# A minibinder against a putative Planococcaceae synthase

Target sequence: MKEHIEGAEYHVEILNSGQSRTIVFLHGFTGSTASWEGISAALPDYRIVLIDLLGHGKTESPAQSSRYAMELQVRDLKKLLDKLGITDYALAGYSMGGRTALAFAAAYPEEVRLLILESASPGLKTTAEQLERQRRDEKLAERILADGIFEFVEFWEKIPLFDSQKNLSDKVKERIRHERIAQKPLGLANSLIGMGTGAQASYWEGLNRLDMPVLLVAGTLDLKFMEIAKRMSESLPKATFCAIEAGHAIHVEKPAEFATIVREYLSSNYQGGKS

Starting binder sequence: MKGKEFLHRFLIAGDKFVEVRAFDNDDGTYTVTVTRYLRDPDDKILYRKTSSQTFDTESMDFDEALELLERGLR

The target was a putative 2-succinyl-6-hydroxy-2,4-cyclohexadiene-1-carboxylate synthase from Planococcaceae. The 74-residue binder laid its first strand alongside a target strand, making backbone hydrogen bonds to target Phe241, Ala243 and Glu245. Binder Phe17 and Asp43 reached a neighbouring target helix around Thr260.

All structures and binding effects here were computed, and would need confirming by experiment. Each candidate was made from, and compared with, the best design so far, and its mutations were kept only if it came out ahead. All mutations were in the binder.

## Strand 1 and its neighbours

The first candidate carried p.Ala13Arg and p.Gly14Tyr. Ala13 had rested against target Glu245, which Gly14 only grazed. With both mutations, affinity was predicted to fall steeply. No reliable binding pose emerged. Arginine might have paired with the glutamate, but two bulky residues may have crowded the end of the strand.

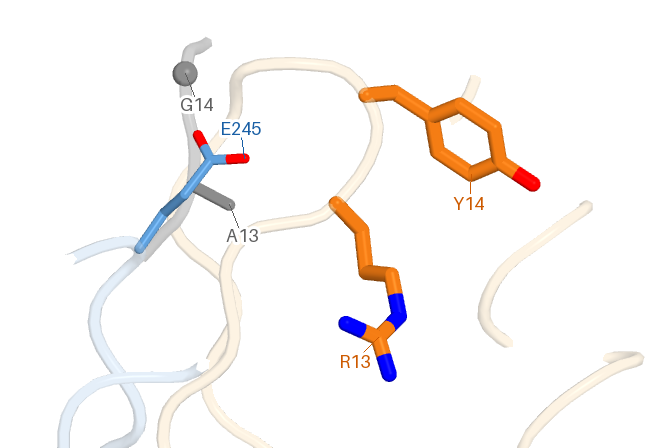
p.Ala13Arg and p.Gly14Tyr overlaid on the earlier pose near target Glu245, with old side chains gray, new ones orange and target residues blue. Only one of the repeated predictions is pictured each time, with dashes for its possible hydrogen bonds; the text counts only contacts that most of the models share.

Next came p.Phe10Tyr with p.Phe17Leu. Phe10 had packed against target Thr240, Cys242 and Ile261, and Phe17 against Thr260. For predicted binding, the pair was highly detrimental. The complex could not be modelled with confidence. Burying a hydroxyl in Phe10's largely nonpolar site could have been costly, though position 17 had changed too.

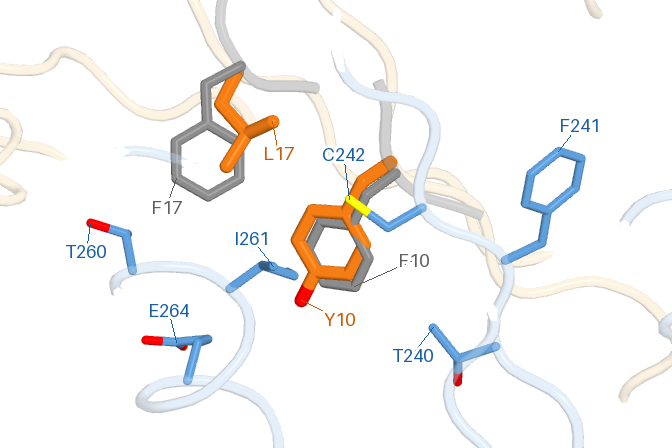
p.Phe10Tyr and p.Phe17Leu overlaid on the earlier pose, with target Thr240, Cys242, Thr260 and Ile261.

p.Phe10Asp was combined with p.Arg48Tyr, replacing the same ring and an arginine that formed a salt bridge with target Glu264. This left a much weaker predicted binder, with no dependable pose. A carboxylate would probably sit poorly against Cys242 and Ile261, and tyrosine could not supply the lost charge.

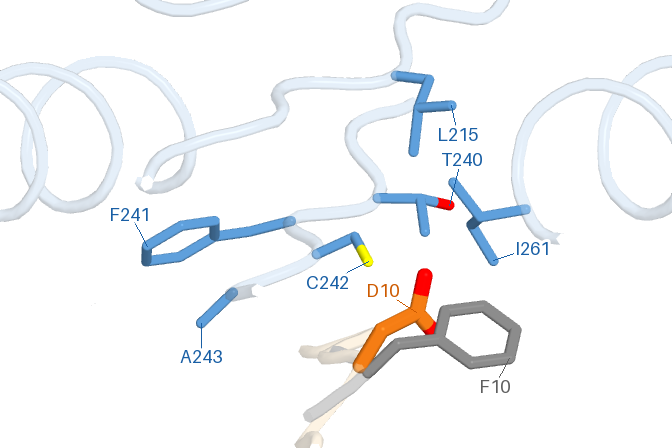
p.Phe10Asp overlaid on the earlier pose, near target Thr240, Cys242 and Ile261.

p.His8Arg and p.Arg9Glu altered the start of the strand. His8 had packed against and hydrogen-bonded to target Thr240, while Arg9 lay on Phe241. The pair was expected to lower affinity sharply. The binder's placement became uncertain. Glutamate may have been a poor cover for an aromatic ring, and arginine a poor substitute for the compact histidine.

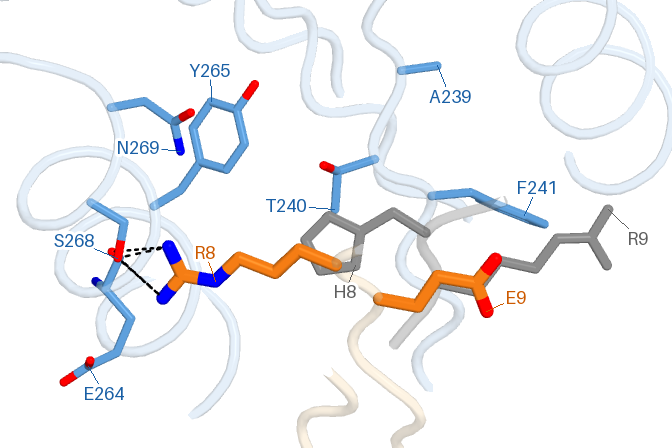
p.His8Arg and p.Arg9Glu, with target residues including Thr240, Phe241 and Glu264.

## The Asp43 loop and the binder's sheet

One candidate combined p.Phe10Trp, p.Asp43Ile and p.Ile45Arg. Phe10 had filled the site beside target Cys242, and Ile45 had brushed Thr260 and Glu264. Asp43 had packed on Ala256 and hydrogen-bonded to Thr260 and the Glu257 backbone. With all three, predicted affinity dropped heavily, and no pose was trustworthy. Tryptophan may have been too large, and isoleucine had no side-chain group for hydrogen bonding.

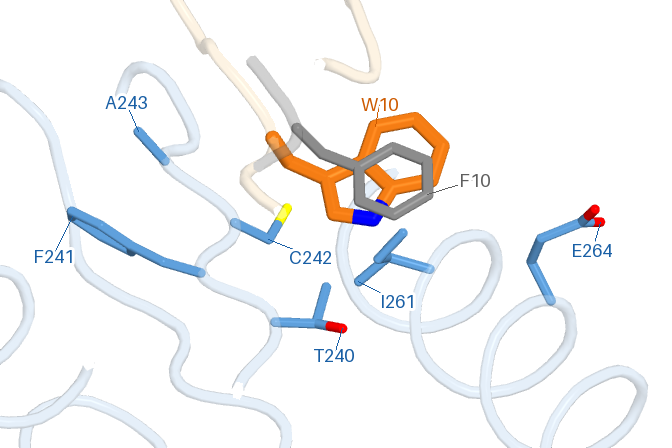
p.Phe10Trp overlaid on the earlier pose, among target Thr240, Cys242, Ile261 and Glu264.

p.His8Thr, p.Leu11Glu and p.Asp43Asn replaced residues that had touched target Thr240, Ala243 and the Thr260 helix, respectively. As far as modelled binding went, the set was very harmful. The binder found no convincing position. Trading leucine for a charge against Ala243 was one plausible cause among three.

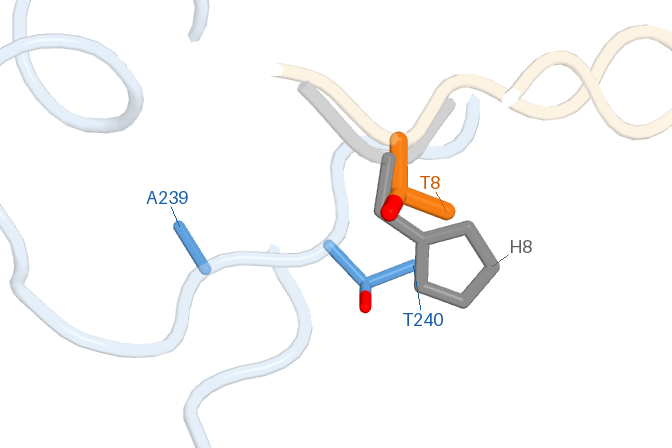
p.His8Thr overlaid on the earlier pose, beside target Ala239 and Thr240.

p.Phe17Leu returned with p.Leu38Gln. Phe17 had leaned on target Thr260, whereas Leu38 had no lasting target contact. The two made the binder far weaker in prediction. The pose shifted, with Leu17 against target Glu257 and Gln38 still making no stable contact. Changing two strands might have disturbed the binder's own sheet, but the contacts did not settle the cause.

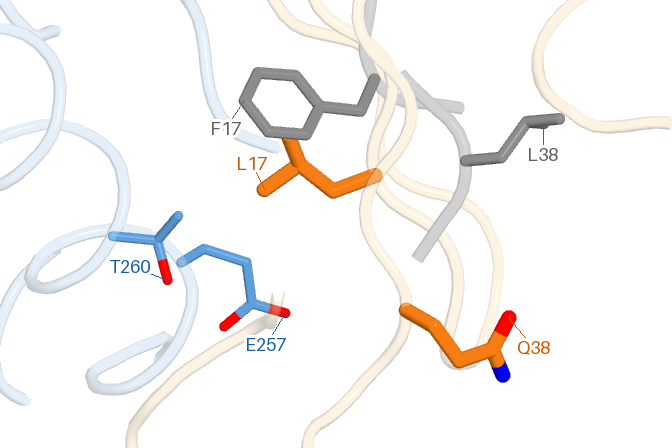
p.Phe17Leu and p.Leu38Gln, with target Glu257 and Thr260.

p.Ala13His and p.Phe17Tyr changed the residues lying against target Glu245 and Thr260. They were expected to reduce affinity greatly. No clear arrangement of the complex resulted. Both added bulk and polarity, which these contacts may not have accommodated.

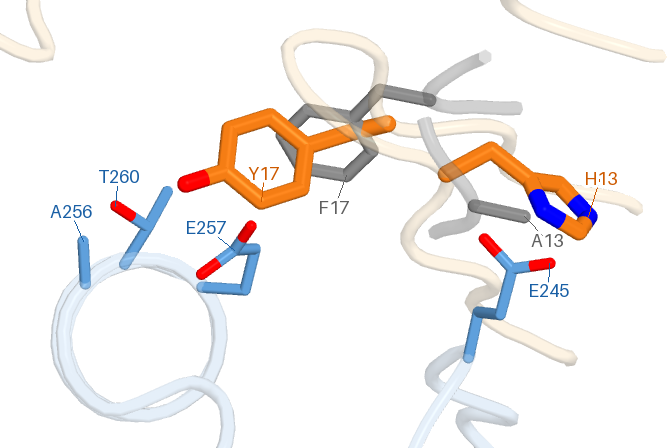
p.Ala13His and p.Phe17Tyr overlaid on the earlier pose, near target Glu245, Glu257 and Thr260.

p.Phe10Asn and p.Asp43Ser replaced the ring against target Cys242 and Ile261 and the aspartate bonded to Thr260. With these in place, computed affinity fell a long way, and the pose was unresolved. Asparagine probably could not fill the nonpolar space, while serine may have been too short to reproduce the loop's hydrogen bonds.

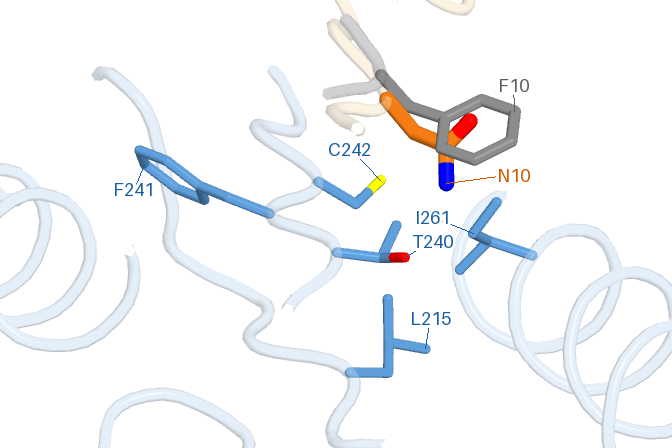
p.Phe10Asn overlaid on the earlier pose, with target Thr240, Cys242 and Ile261.

## The face toward target Phe241

p.Arg9Lys was paired with p.Ala13Val, at residues that had packed on target Phe241 and Glu245. For predicted binding, these were strongly unfavourable. There was no credible pose to inspect, so the large effect of such modest substitutions went unexplained.

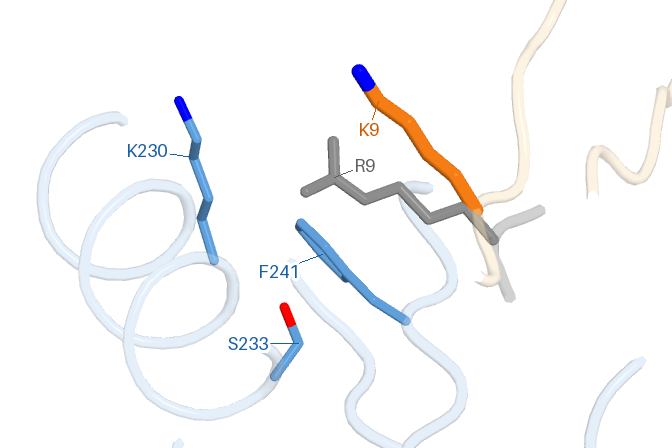
p.Arg9Lys overlaid on the earlier pose, near target Lys230, Ser233 and Phe241.

p.His8Tyr and p.Arg9Gln revisited the contacts with target Thr240 and Phe241. They left the binder much weaker by prediction, without a well-defined pose. Tyrosine may have fitted poorly against Thr240, and glutamine kept a polar group near the target's ring.

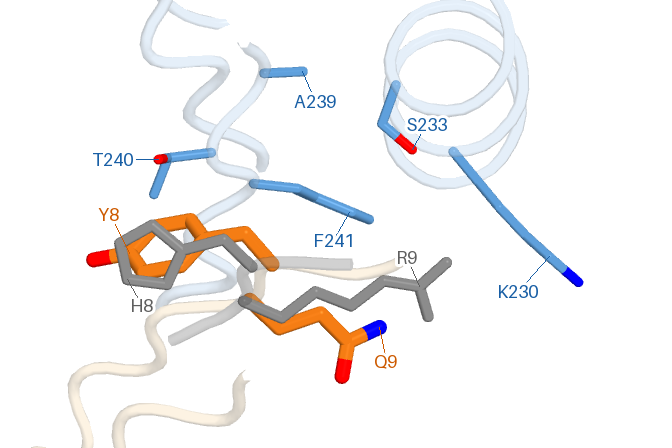
p.His8Tyr and p.Arg9Gln overlaid on the earlier pose, with target Lys230, Thr240 and Phe241.

p.Arg9Met came with p.Lys44Pro. Arg9 had covered target Phe241, while Lys44, in the loop, made no persistent target contact. The pair was expected to raise affinity greatly, and this became the best design so far.

Met9 still packed on Phe241, and Pro44 lightly touched target Ala256 and Thr260. Binder Asp43 gave up its Ala256 contact and its hydrogen bonds to Thr260. In exchange, binder Ile45 gained packing on target Ala42 and Arg263, and binder Tyr47 on Thr260. Methionine plausibly covered the ring without bringing a positive charge near target Lys230, and proline may have stiffened the loop in a more useful shape. Neither mutation was tested alone.

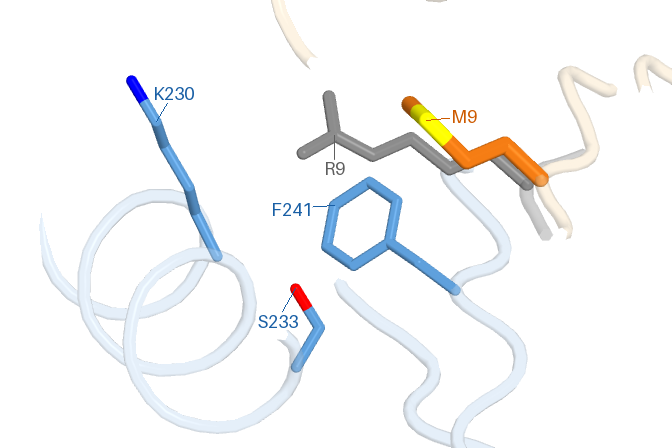
p.Arg9Met beside target Lys230, Ser233 and Phe241.

On that new background, p.Leu11Tyr and p.Phe62Asn were tried. Leu11 had packed on target Ala243, and Phe62, in the binder's helix, on Lys230 and Phe241. With both, affinity was predicted to decline markedly. Tyr11 only skimmed target Thr220 and Ala243, Asn62 hydrogen-bonded to Glu234, and binder Ile45 lost Arg263. The new hydrogen bond apparently could not repay the lost nonpolar packing.

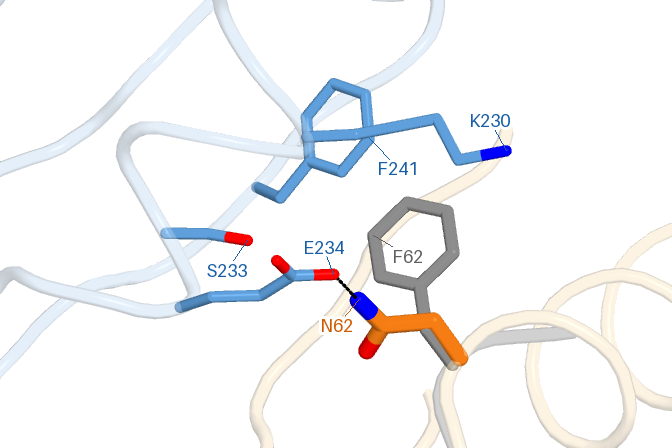
p.Phe62Asn with target Lys230, Glu234 and Phe241.

## Around the target's Thr260 helix

p.Ile45Leu was combined with p.Gln53Thr. Ile45 had packed on target Ala42, Ala256 and Arg263, with a backbone hydrogen bond to Thr260. Gln53 had no regular target contact. As far as predicted binding went, the pair was beneficial, and both were carried forward.

Leu45 kept those contacts except Arg263, and Thr53 made none. Binder His8 lost its hydrogen bond to Thr240, and binder Phe17 lost a contact with Ile261. The contacts therefore did not explain the gain. Leucine may have fitted the two alanines better, or threonine, which favours strands, may have steadied the binder's sheet.

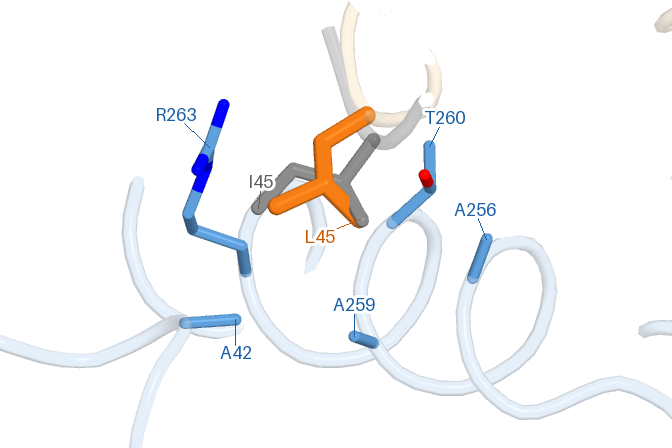
p.Ile45Leu among target Ala42, Ala256, Thr260 and Arg263.

p.Ile12Val and p.Leu66Val shortened two side chains. Ile12 had packed on target Cys242, Ile244 and Glu257, and Leu66 on Met226. The result was a far weaker predicted binder. Val12 kept its backbone hydrogen bonds but exchanged Cys242 for Ile261, which binder Phe10 no longer touched. Val66 lost Met226. Although His8 and Phe17 recovered their earlier contacts, the smaller side chains probably left the interface underpacked.

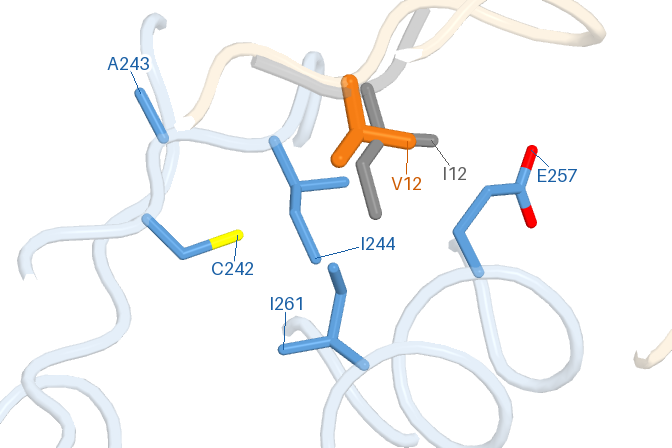
p.Ile12Val with target Cys242, Ile244, Glu257 and Ile261.

p.Met9Phe, p.Ala13Glu and p.Tyr47His replaced residues resting on target Phe241, Glu245 and Thr260, respectively. Together they were expected to lower affinity severely. Phe9 additionally reached Ala243, His47 added Ala256 and Glu257, and binder His8 and Gly14 gained hydrogen bonds. However, Glu13 sat close to the like charge of Glu245, and the backbone bond to Thr260 passed from Leu45 to His47. Repulsion or a displaced loop may have outweighed the extra contacts.

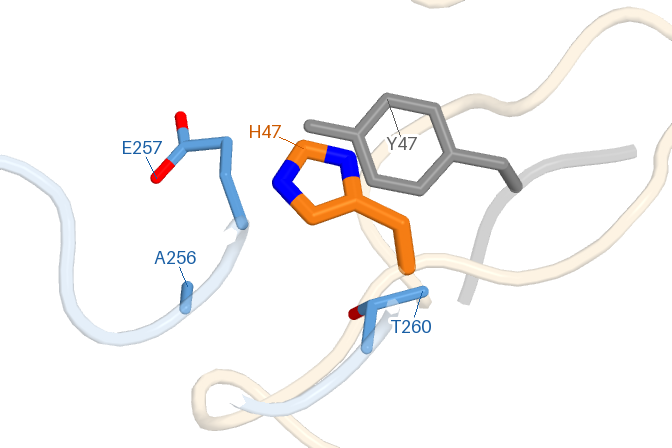
p.Tyr47His beside target Ala256, Glu257 and Thr260.

p.Phe17Leu was tried with p.Asp24Glu and p.Arg48Asp. Phe17 had still packed on target Thr260, but neither Asp24 nor, by this stage, Arg48 held a stable target contact. With all three, affinity was predicted to rise, and they were kept. None of the new residues touched the target consistently, so the contacts offered no explanation. Since p.Phe17Leu had also appeared in two failed candidates, its effect could not be separated from its partners or background.

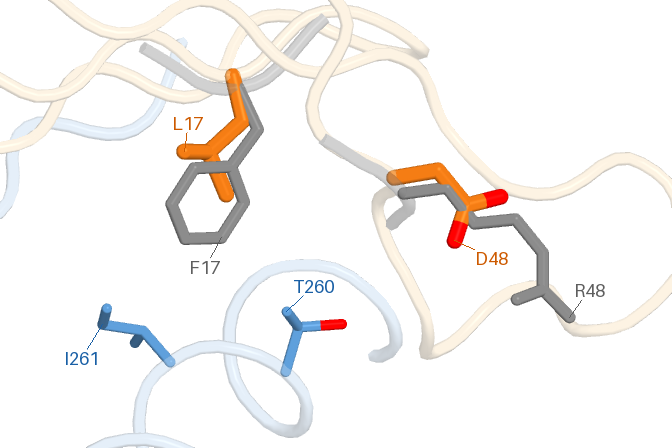
p.Phe17Leu and p.Arg48Asp, with target Thr260 and Ile261.

## The whole interface

That candidate was the best overall. It carried p.Arg9Met, p.Phe17Leu, p.Asp24Glu, p.Lys44Pro, p.Ile45Leu, p.Arg48Asp and p.Gln53Thr, and was predicted to bind far better than the start, with a confidently modelled interface.

Final binder sequence: MKGKEFLHMFLIAGDKLVEVRAFENDDGTYTVTVTRYLRDPDDPLLYDKTSSTTFDTESMDFDEALELLERGLR

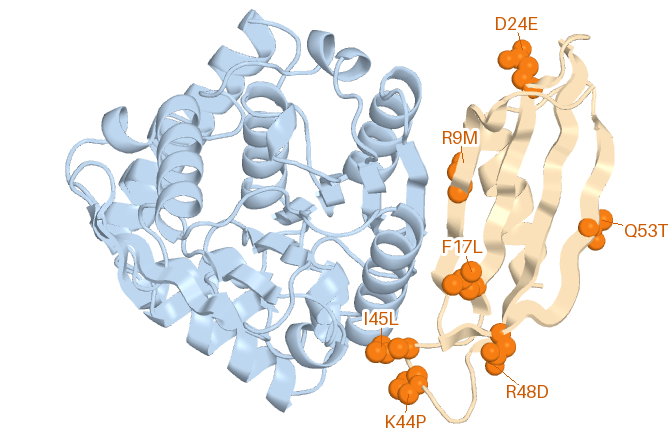
The final complex, with the target pale blue, the binder pale orange and side chains that differ from the start as orange spheres.

The predictions favoured a binder whose residues 8 to 13 paired with the target strand through backbone hydrogen bonds. Along it, they favoured His8 against target Thr240, a flexible nonpolar Met9 on Phe241, Phe10 and Ile12 filling the space around Cys242, Leu11 on Ala243, and a small Ala13 beside Glu245.

On one flank, the preferred loop held Pro44, with Leu45 against target Ala42 and Ala256 and nearby Tyr47 on Thr260. On the other, the binder's helix offered large nonpolar side chains, Phe62 for target Lys230 and Phe241 and Leu66 for Met226. Salt bridges joined binder Arg39 to target Glu257 and binder Asp63 to target Lys230.

Because mutations always came in groups, the warnings remained inferences. The predictions disfavoured polar or oversized replacements for Phe10, anything larger than alanine at position 13 (including an acid facing Glu245), and trimming the nonpolar side chains at positions 12, 62 and 66.